Nanobody variants against the Epilithonimonas toxin YoeB

The target, YoeB: MARRRKLNWQFEAQQDRKEIFQYWNKKNKSKEYSKRLNQLFRRKTEALKDFPYNGHTTNLENVRVLVIEKYLIVYEIFEQEVLISRIWDGRRNPEILKLK

The starting nanobody: EVQLVESGGGLVQAGGSLRLFCAASGFTISDYNMAWLRQAPGKRREWVAYINYNGRTYYADSVRDRFTISRDNAKNTVSLQMNSLKPEDTAIYFCAASHFYLLGGIFIEALFEHWGQGTQVTVSS

The two are predicted to dock like this:
């Protein structure tokens, strides 16, 4: 019986998520959407503990991507863990956000 | 009908140059991120170059500094200038379009919605 992997979030992914929520909270003047989005992110990424190969393949062998709403969630698959590496809006330029 | 049509392929000597074109019809590329991929005989299709809707470019390591991807939203075309060609560049080259903005170096073929039929590039030694 295969062991369930641990799910971990890199610091950069935690910051990406925080910035996404801050953007929507400010734009909407409400936390409603960011709370719903957070619940969706958590549910979908928790599923990777059991189904790590559900995301889209990439040009990098151990790297996959979940698409949630318009967001791309990059994760890496290791023997004992799934590591969430980055999140960004797939319709916006994330490099501009980094330069700030 | 949505179409991407590649042109400009052919036979060229090693060290030579070619320019590929991709014409889009049935949609406007201004909202799309565009890519060139290639498939050599007996090999998997691999990405070559990719240009975001805002003009930012990314290249596979094997072609960086030799190939240049460009877009012309007014003509609804994408091009690939290929210089210093090597026999290893021999492949069918495909143009593709995606709504998703891809972070540099990570290519996700499954997110590309529209594909051309390909154009053959053959580099002789």

The nanobody meets YoeB mainly through CDR3. Binder I106, I108, A110 and L111 cover a surface made of target strand residues V65, L72 and V74 and loop residues H56 and T58. Binder F100 lies against target V67, L72 and G90, and binder L103 against target W88. The backbone of binder Y101 hydrogen-bonds to target W88 and G90, while the backbones of binder G105 and F107 bond to target N59, which also touches framework residue W47.

All structures and outcomes here are computed, not measured. Numbering runs sequentially along each chain, without an antibody scheme. Each mutant is made from the incumbent, the best design so far, and compared with it.

Status of F100W: predicted affinity improves over the starting design. Tryptophan keeps this CDR3 position's contacts with target V67, L72 and G90 and also reaches K70 and R91. The larger ring plausibly covers the nonpolar stems of those long residues while staying on the hydrophobic patch. This mutant becomes the incumbent.

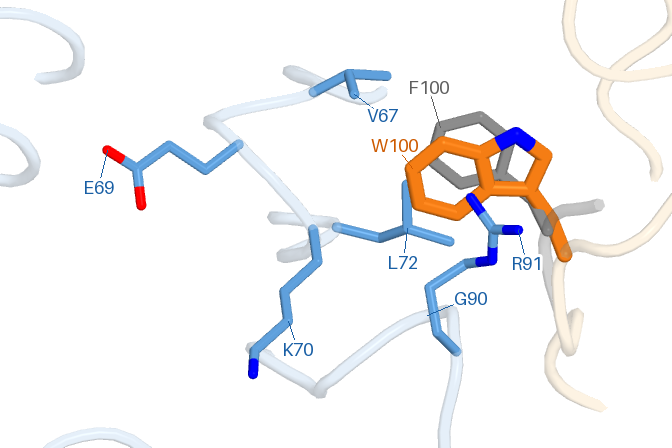
F100W beside target V67, K70, L72, G90 and R91, with the old side chain gray, the new one orange and the target's residues blue. Only one of the repeated predictions is pictured each time, with dashes for its possible hydrogen bonds; the text follows the consensus of the predictions, so the two can differ.

My read on I106E is a large loss in predicted affinity. In the incumbent, this CDR3 isoleucine rests against target T58 and V74; with glutamate, the nanobody cannot be placed reliably. The probable cause is the cost of taking a charged group out of water and pressing it onto a largely nonpolar surface.

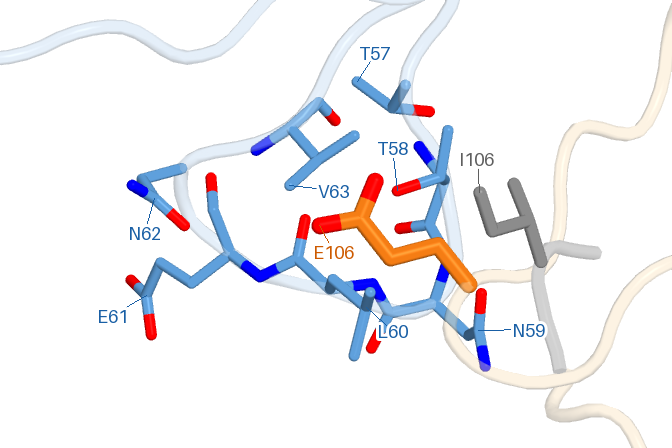
I106E, laid onto the incumbent's pose, near target T58, N59, L60 and V63.

Against the incumbent, F107S is expected to lose heavily on binding. Binder F107, in CDR3, lies against target N59 and bonds to it through the backbone. The mutant has no dependable binding arrangement. Serine could in principle make the same backbone bonds, which suggests that the ring itself matters, perhaps by shielding them or steadying the loop.

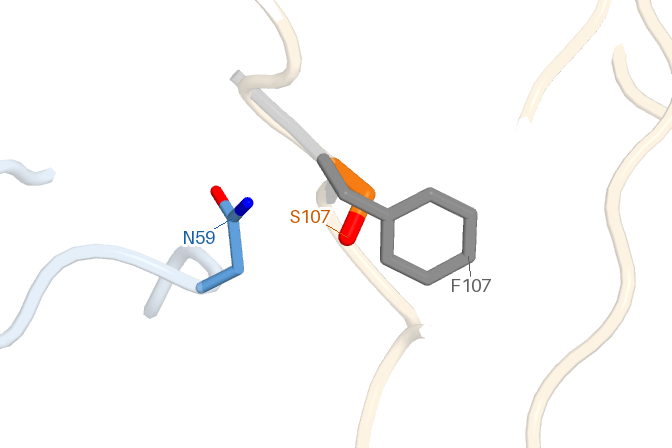
F107S beside target N59.

Status of Y53F+I108Y: predicted affinity falls far below the incumbent's. Phenylalanine lacks the hydroxyl of binder Y53, a CDR2 residue that hydrogen-bonds to target N93. The other swap puts a bulky ring where binder I108 fits against target H56 and V65. No trustworthy pose emerges, and this mutant alone cannot divide the blame between a lost bond and crowding.

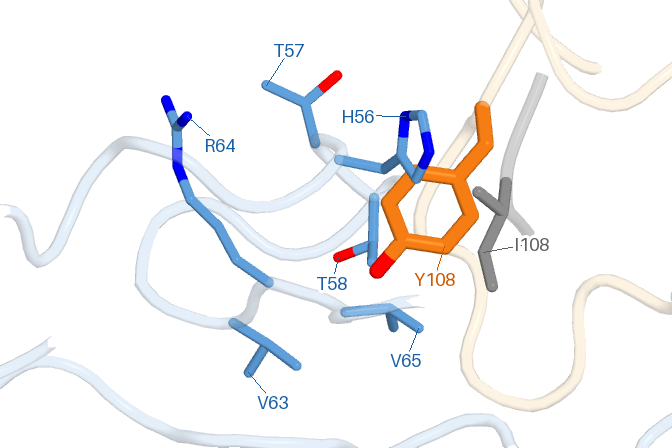
I108Y, laid onto the incumbent's pose, near target H56, T58 and V65.

For H99T, my read is a gain in predicted affinity. The CDR3 histidine simply leans on target R91, whereas threonine hydrogen-bonds to it, and binder E113 gains a salt bridge with the same arginine. A small hydroxyl side chain may give R91 both a polar partner and room to settle. H99T is carried forward with F100W.

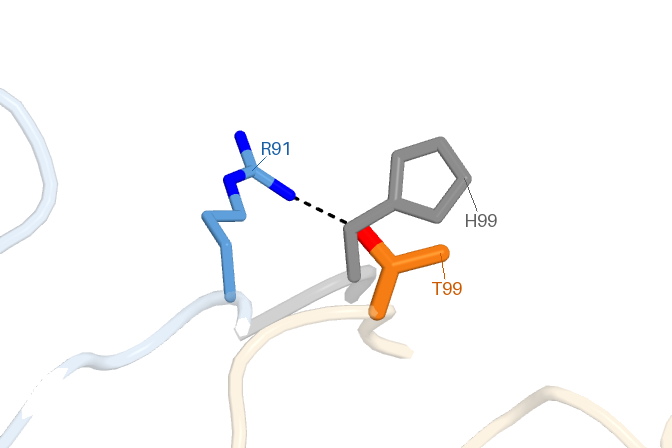
H99T beside target R91.

Against the incumbent, W100T is predicted to lose on binding. Threonine still touches target L72 and G90 but gives up V67, K70 and R91. The bonds from binder T99 and E113 to target R91 also disappear. The large ring therefore seems both to cover surface and to help hold the arginine where other binder residues can reach it.

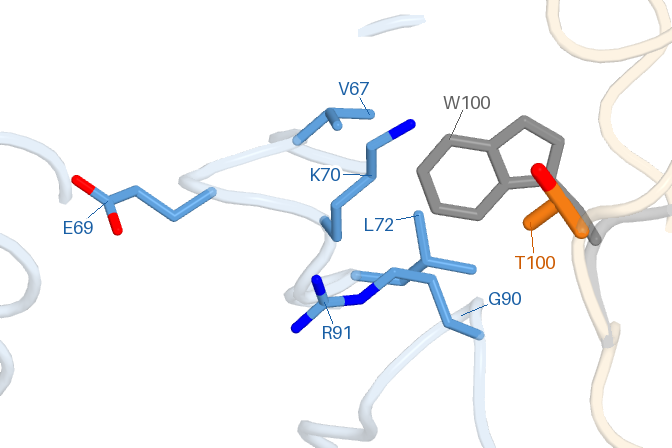
W100T among target V67, K70, L72, G90 and R91.

Status of Y53T+R56T: modelled affinity improves over the incumbent. In CDR2, binder T53 only grazes target N93, to which the tyrosine had a hydrogen bond. Binder R56 had no lasting contact, but T56 touches target E95 and hydrogen-bonds to it. The salt bridge from binder E113 to target R91 is lost. Shorter side chains may let CDR2 sit more comfortably here, though neither swap can be credited alone. Both are kept.

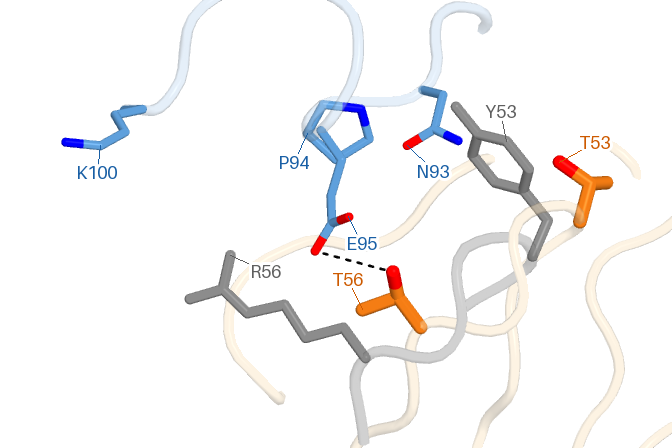
Y53T+R56T near target N93, P94 and E95.

I read I108Y, made by itself, as a large loss in predicted affinity. Isoleucine's fit against target H56 and V65 gives way to a complex with no reliable pose. Tyrosine is probably too large for the space. This swap is damaging enough alone to account for the earlier Y53F+I108Y result, although that does not prove Y53F harmless.

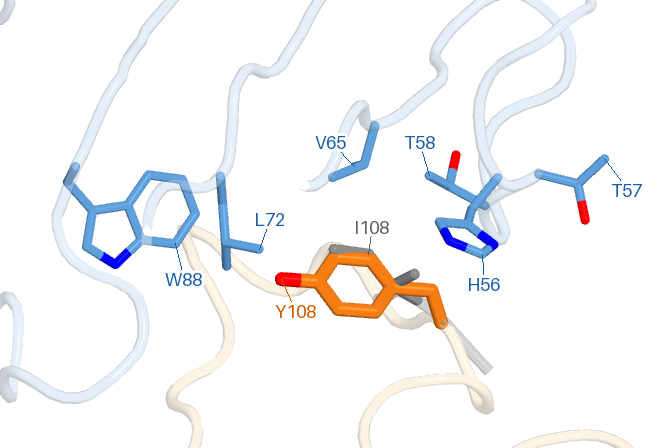
I108Y among target H56, T58, V65 and L72.

Against the incumbent, F107Y is expected to lose on binding. Tyrosine preserves the backbone bonds and the close contact with target N59, but binder W47 no longer rests on that residue. The added hydroxyl may disturb the way CDR3 and the framework meet around N59, so even this conservative swap has a cost.

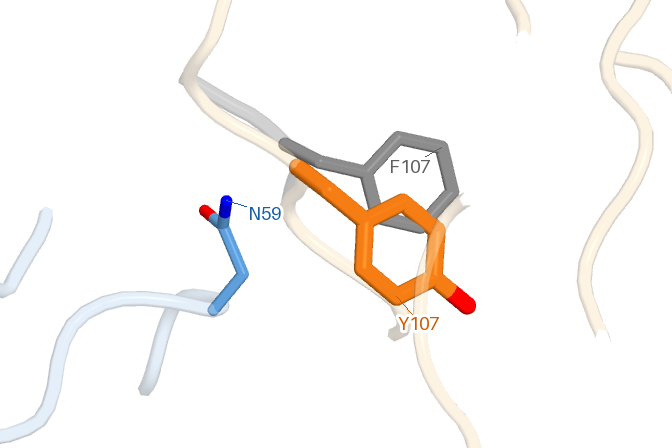
F107Y beside target N59.

Status of Y101E+F107N: predicted affinity drops sharply. In the incumbent, binder Y101 lies along target G90 through P94 and makes backbone bonds to W88 and G90; glutamate merely brushes W88. Binder N107 keeps the backbone bonds to target N59 without the ring's packing. The nanobody shifts, bringing its I108 against target T58, while its T56 loses the bond to target E95 and its T99 and W100 lose their hold on target R91. Removing both rings probably unseats the loop, but their shares cannot be separated here.

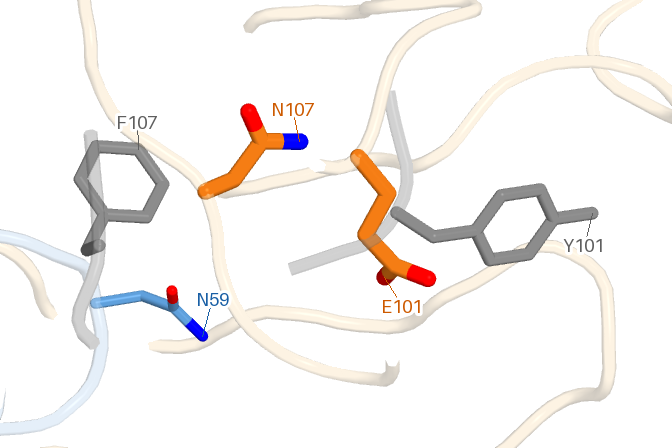
Y101E+F107N, with the old binder laid onto the new pose and target N59 drawn.

My read on G105Y is no real difference in predicted affinity. This CDR3 position bonds to target N59 through its backbone with either residue, and the ring adds no steady contact. There appears to be room for a large side chain but little for it to do. The incumbent keeps glycine.

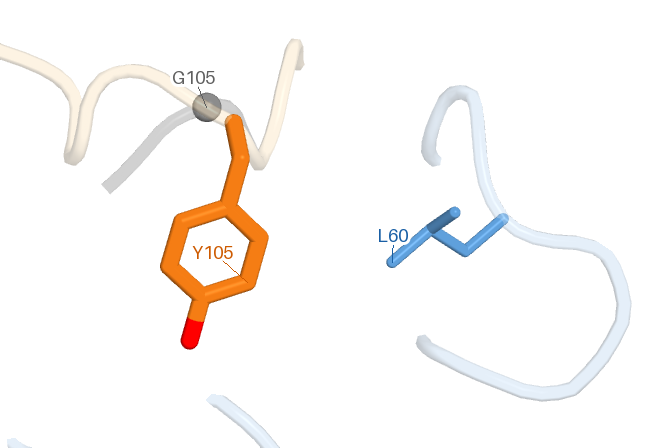
G105Y beside target L60.

Against the incumbent, W100Y loses on computed binding. Tyrosine retains target V67, K70, L72 and G90 but misses R91. The hydrogen bonds from binder T99 to target R91 and from binder T56 to target E95 go as well. Phenylalanine, threonine and tyrosine all lack the R91 contact and all trail tryptophan, which points to its reach as the advantage.

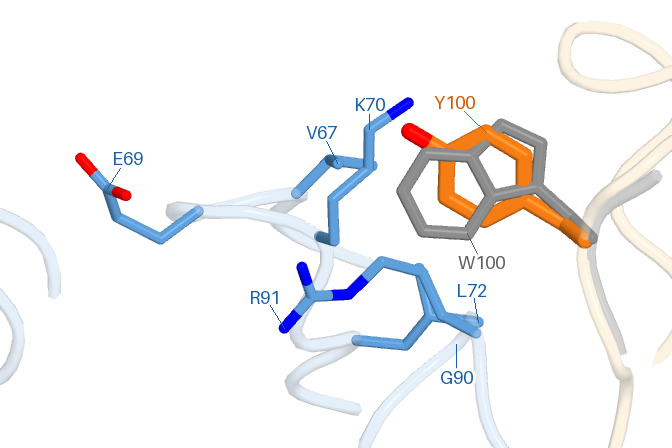
W100Y among target V67, K70, L72, G90 and R91.

Status of N52D+T53V: predicted affinity is about unchanged. Binder position 52 trades a glancing contact with target N93 for one with P94, and position 53 continues to skim target N93. Binder E113 regains its salt bridge to target R91, while binder T56 loses its bond to target E95. These CDR2 positions seem peripheral, or the changes may offset each other. Neither swap is kept.

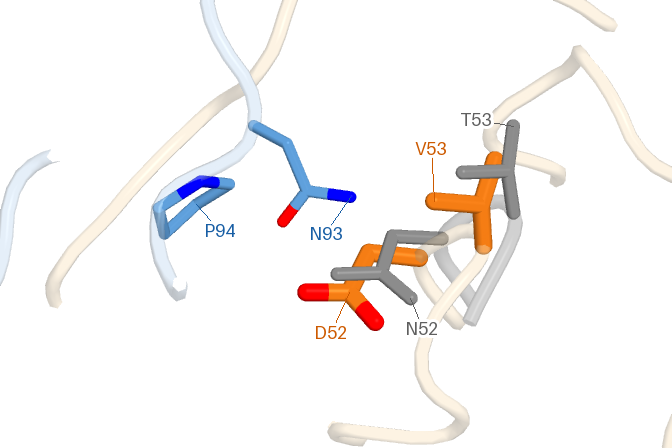
N52D+T53V near target N93 and P94.

Y101S reads as a loss in predicted affinity. Serine keeps the backbone bonds to target W88 and G90 but cannot cover the stretch from G90 to P94. Elsewhere, binder T99, I106 and I108 lose their contacts with target R91, V74 and H56, respectively. Because the backbone bonds survive, the ring appears to contribute in its own right, possibly by seating the rest of CDR3.

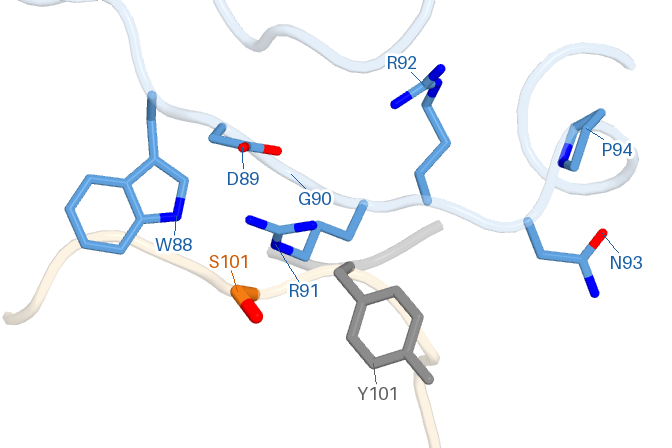
Y101S beside target W88 and the stretch from G90 to P94.

Against the incumbent, F107T is predicted to lose on binding by a wide margin. Threonine maintains the backbone bonds to target N59, but neither it nor binder W47 lies against that residue. Together with the serine and tyrosine mutants, this suggests that N59 is best enclosed by a purely nonpolar ring at binder position 107, with W47 alongside.

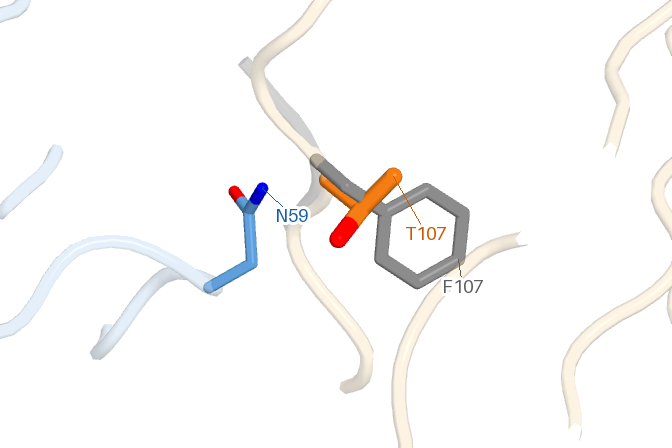
F107T beside target N59.

Status of I106L: modelled affinity stays about level with the incumbent's. Leucine touches the same target residues, T58 and V74, although binder I108 slips off target H56. Set beside the glutamate mutant, this implies that nonpolar character matters more here than exact branching. Isoleucine stays.

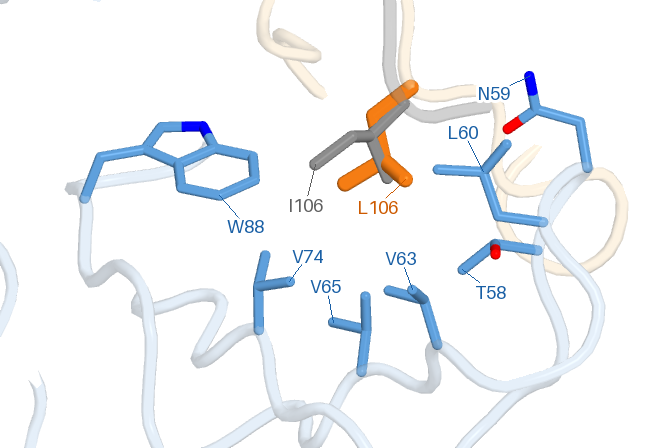
I106L among target T58, L60, V63, V74 and W88.

My read on I108V is a gain in predicted affinity. Valine meets target H56 and V65 just as isoleucine does, and binder T56 loses its hydrogen bond to target E95, so the contacts do not explain the gain. A tight space that prefers a smaller side chain would fit both this result and the tyrosine one. I108V joins the incumbent.

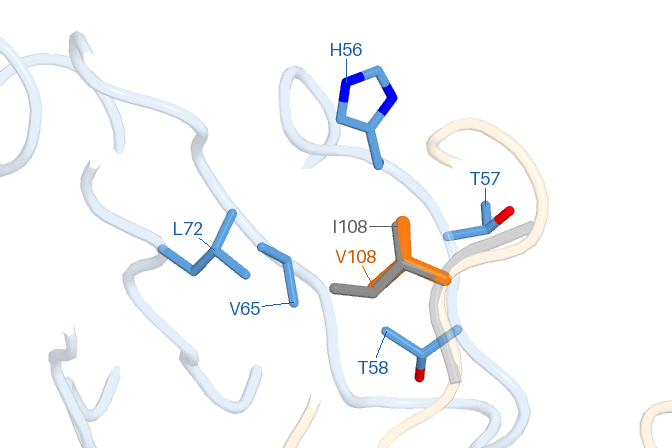
I108V among target H56, T58, V65 and L72.

Against the incumbent, N54G+L103P is expected to tie on binding. In CDR2, binder N54 rests on target E95, whereas glycine only just reaches N93. In CDR3, proline keeps leucine's contact with target W88 but drops P94 and L99. The lost contacts do not explain a tie; they may be worth little, or a change in loop shape may compensate. The pair is not carried forward.

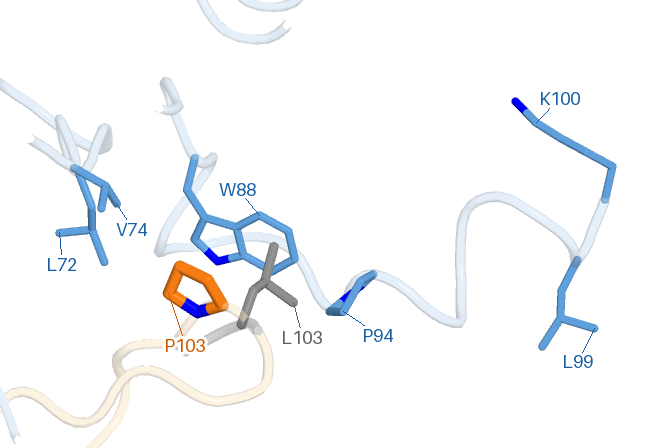
L103P near target W88, P94 and L99.

Status of T99L+L103I: predicted affinity is roughly retained. Leucine at binder position 99 gives up the hydrogen bond to target R91 and makes only light contact with G90 and R91. Binder I103 preserves the contacts with target W88, P94 and L99, and binder T56 regains its bond to target E95. One polar contact may be standing in for another. The incumbent is unchanged.

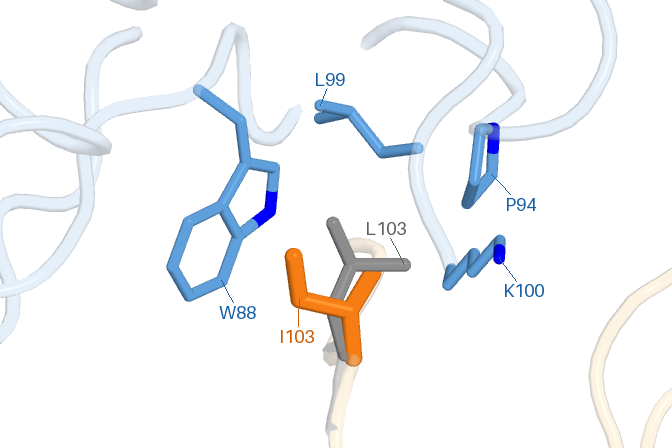
L103I near target W88, P94 and L99.

The best design of the series carries Y53T+R56T+H99T+F100W+I108V. It ranks far above the start in predicted binding, and its interface is modelled with confidence.

Its sequence: EVQLVESGGGLVQAGGSLRLFCAASGFTISDYNMAWLRQAPGKRREWVAYINTNGTTYYADSVRDRFTISRDNAKNTVSLQMNSLKPEDTAIYFCAASTWYLLGGIFVEALFEHWGQGTQVTVSS

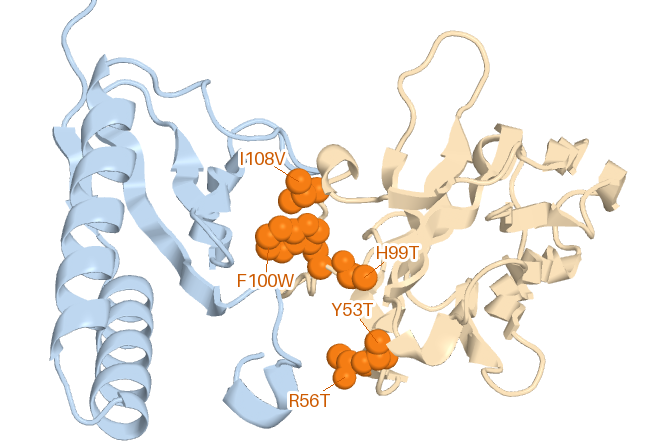
The whole final complex, with YoeB pale blue, the nanobody pale orange and the side chains that differ from the start as orange spheres.

The predictions favor a binder whose CDR3 carries the interface with well-placed aromatic rings. Binder position 100 does best with tryptophan, which spans from target V67 and L72 to R91. Position 101 favors tyrosine, laid along target G90 to P94, and position 107 favors phenylalanine against target N59, supported by binder W47. Backbone hydrogen bonds to target N59, W88 and G90 accompany these rings but do not make up for losing them.

The predictions also favor compact aliphatic side chains on the target's strand surface: isoleucine or leucine at binder position 106, near target T58, and valine at 108, against target H56 and V65. Every nonpolar residue tried at binder position 103 keeps contact with target W88. Threonine is preferred to histidine at binder position 99, and threonines at 53 and 56 help as a pair. The side-chain bonds to target R91 and E95 come and go among similarly ranked mutants, so none looks essential, and binder positions 52, 54 and 105 appear tolerant, the first two judged only in paired swaps. The things to avoid, on these predictions, are a negative charge at binder position 106, a bulky ring at 108, a smaller ring at 100, an added hydroxyl at 107, and small polar residues in place of the rings at 100, 101 and 107.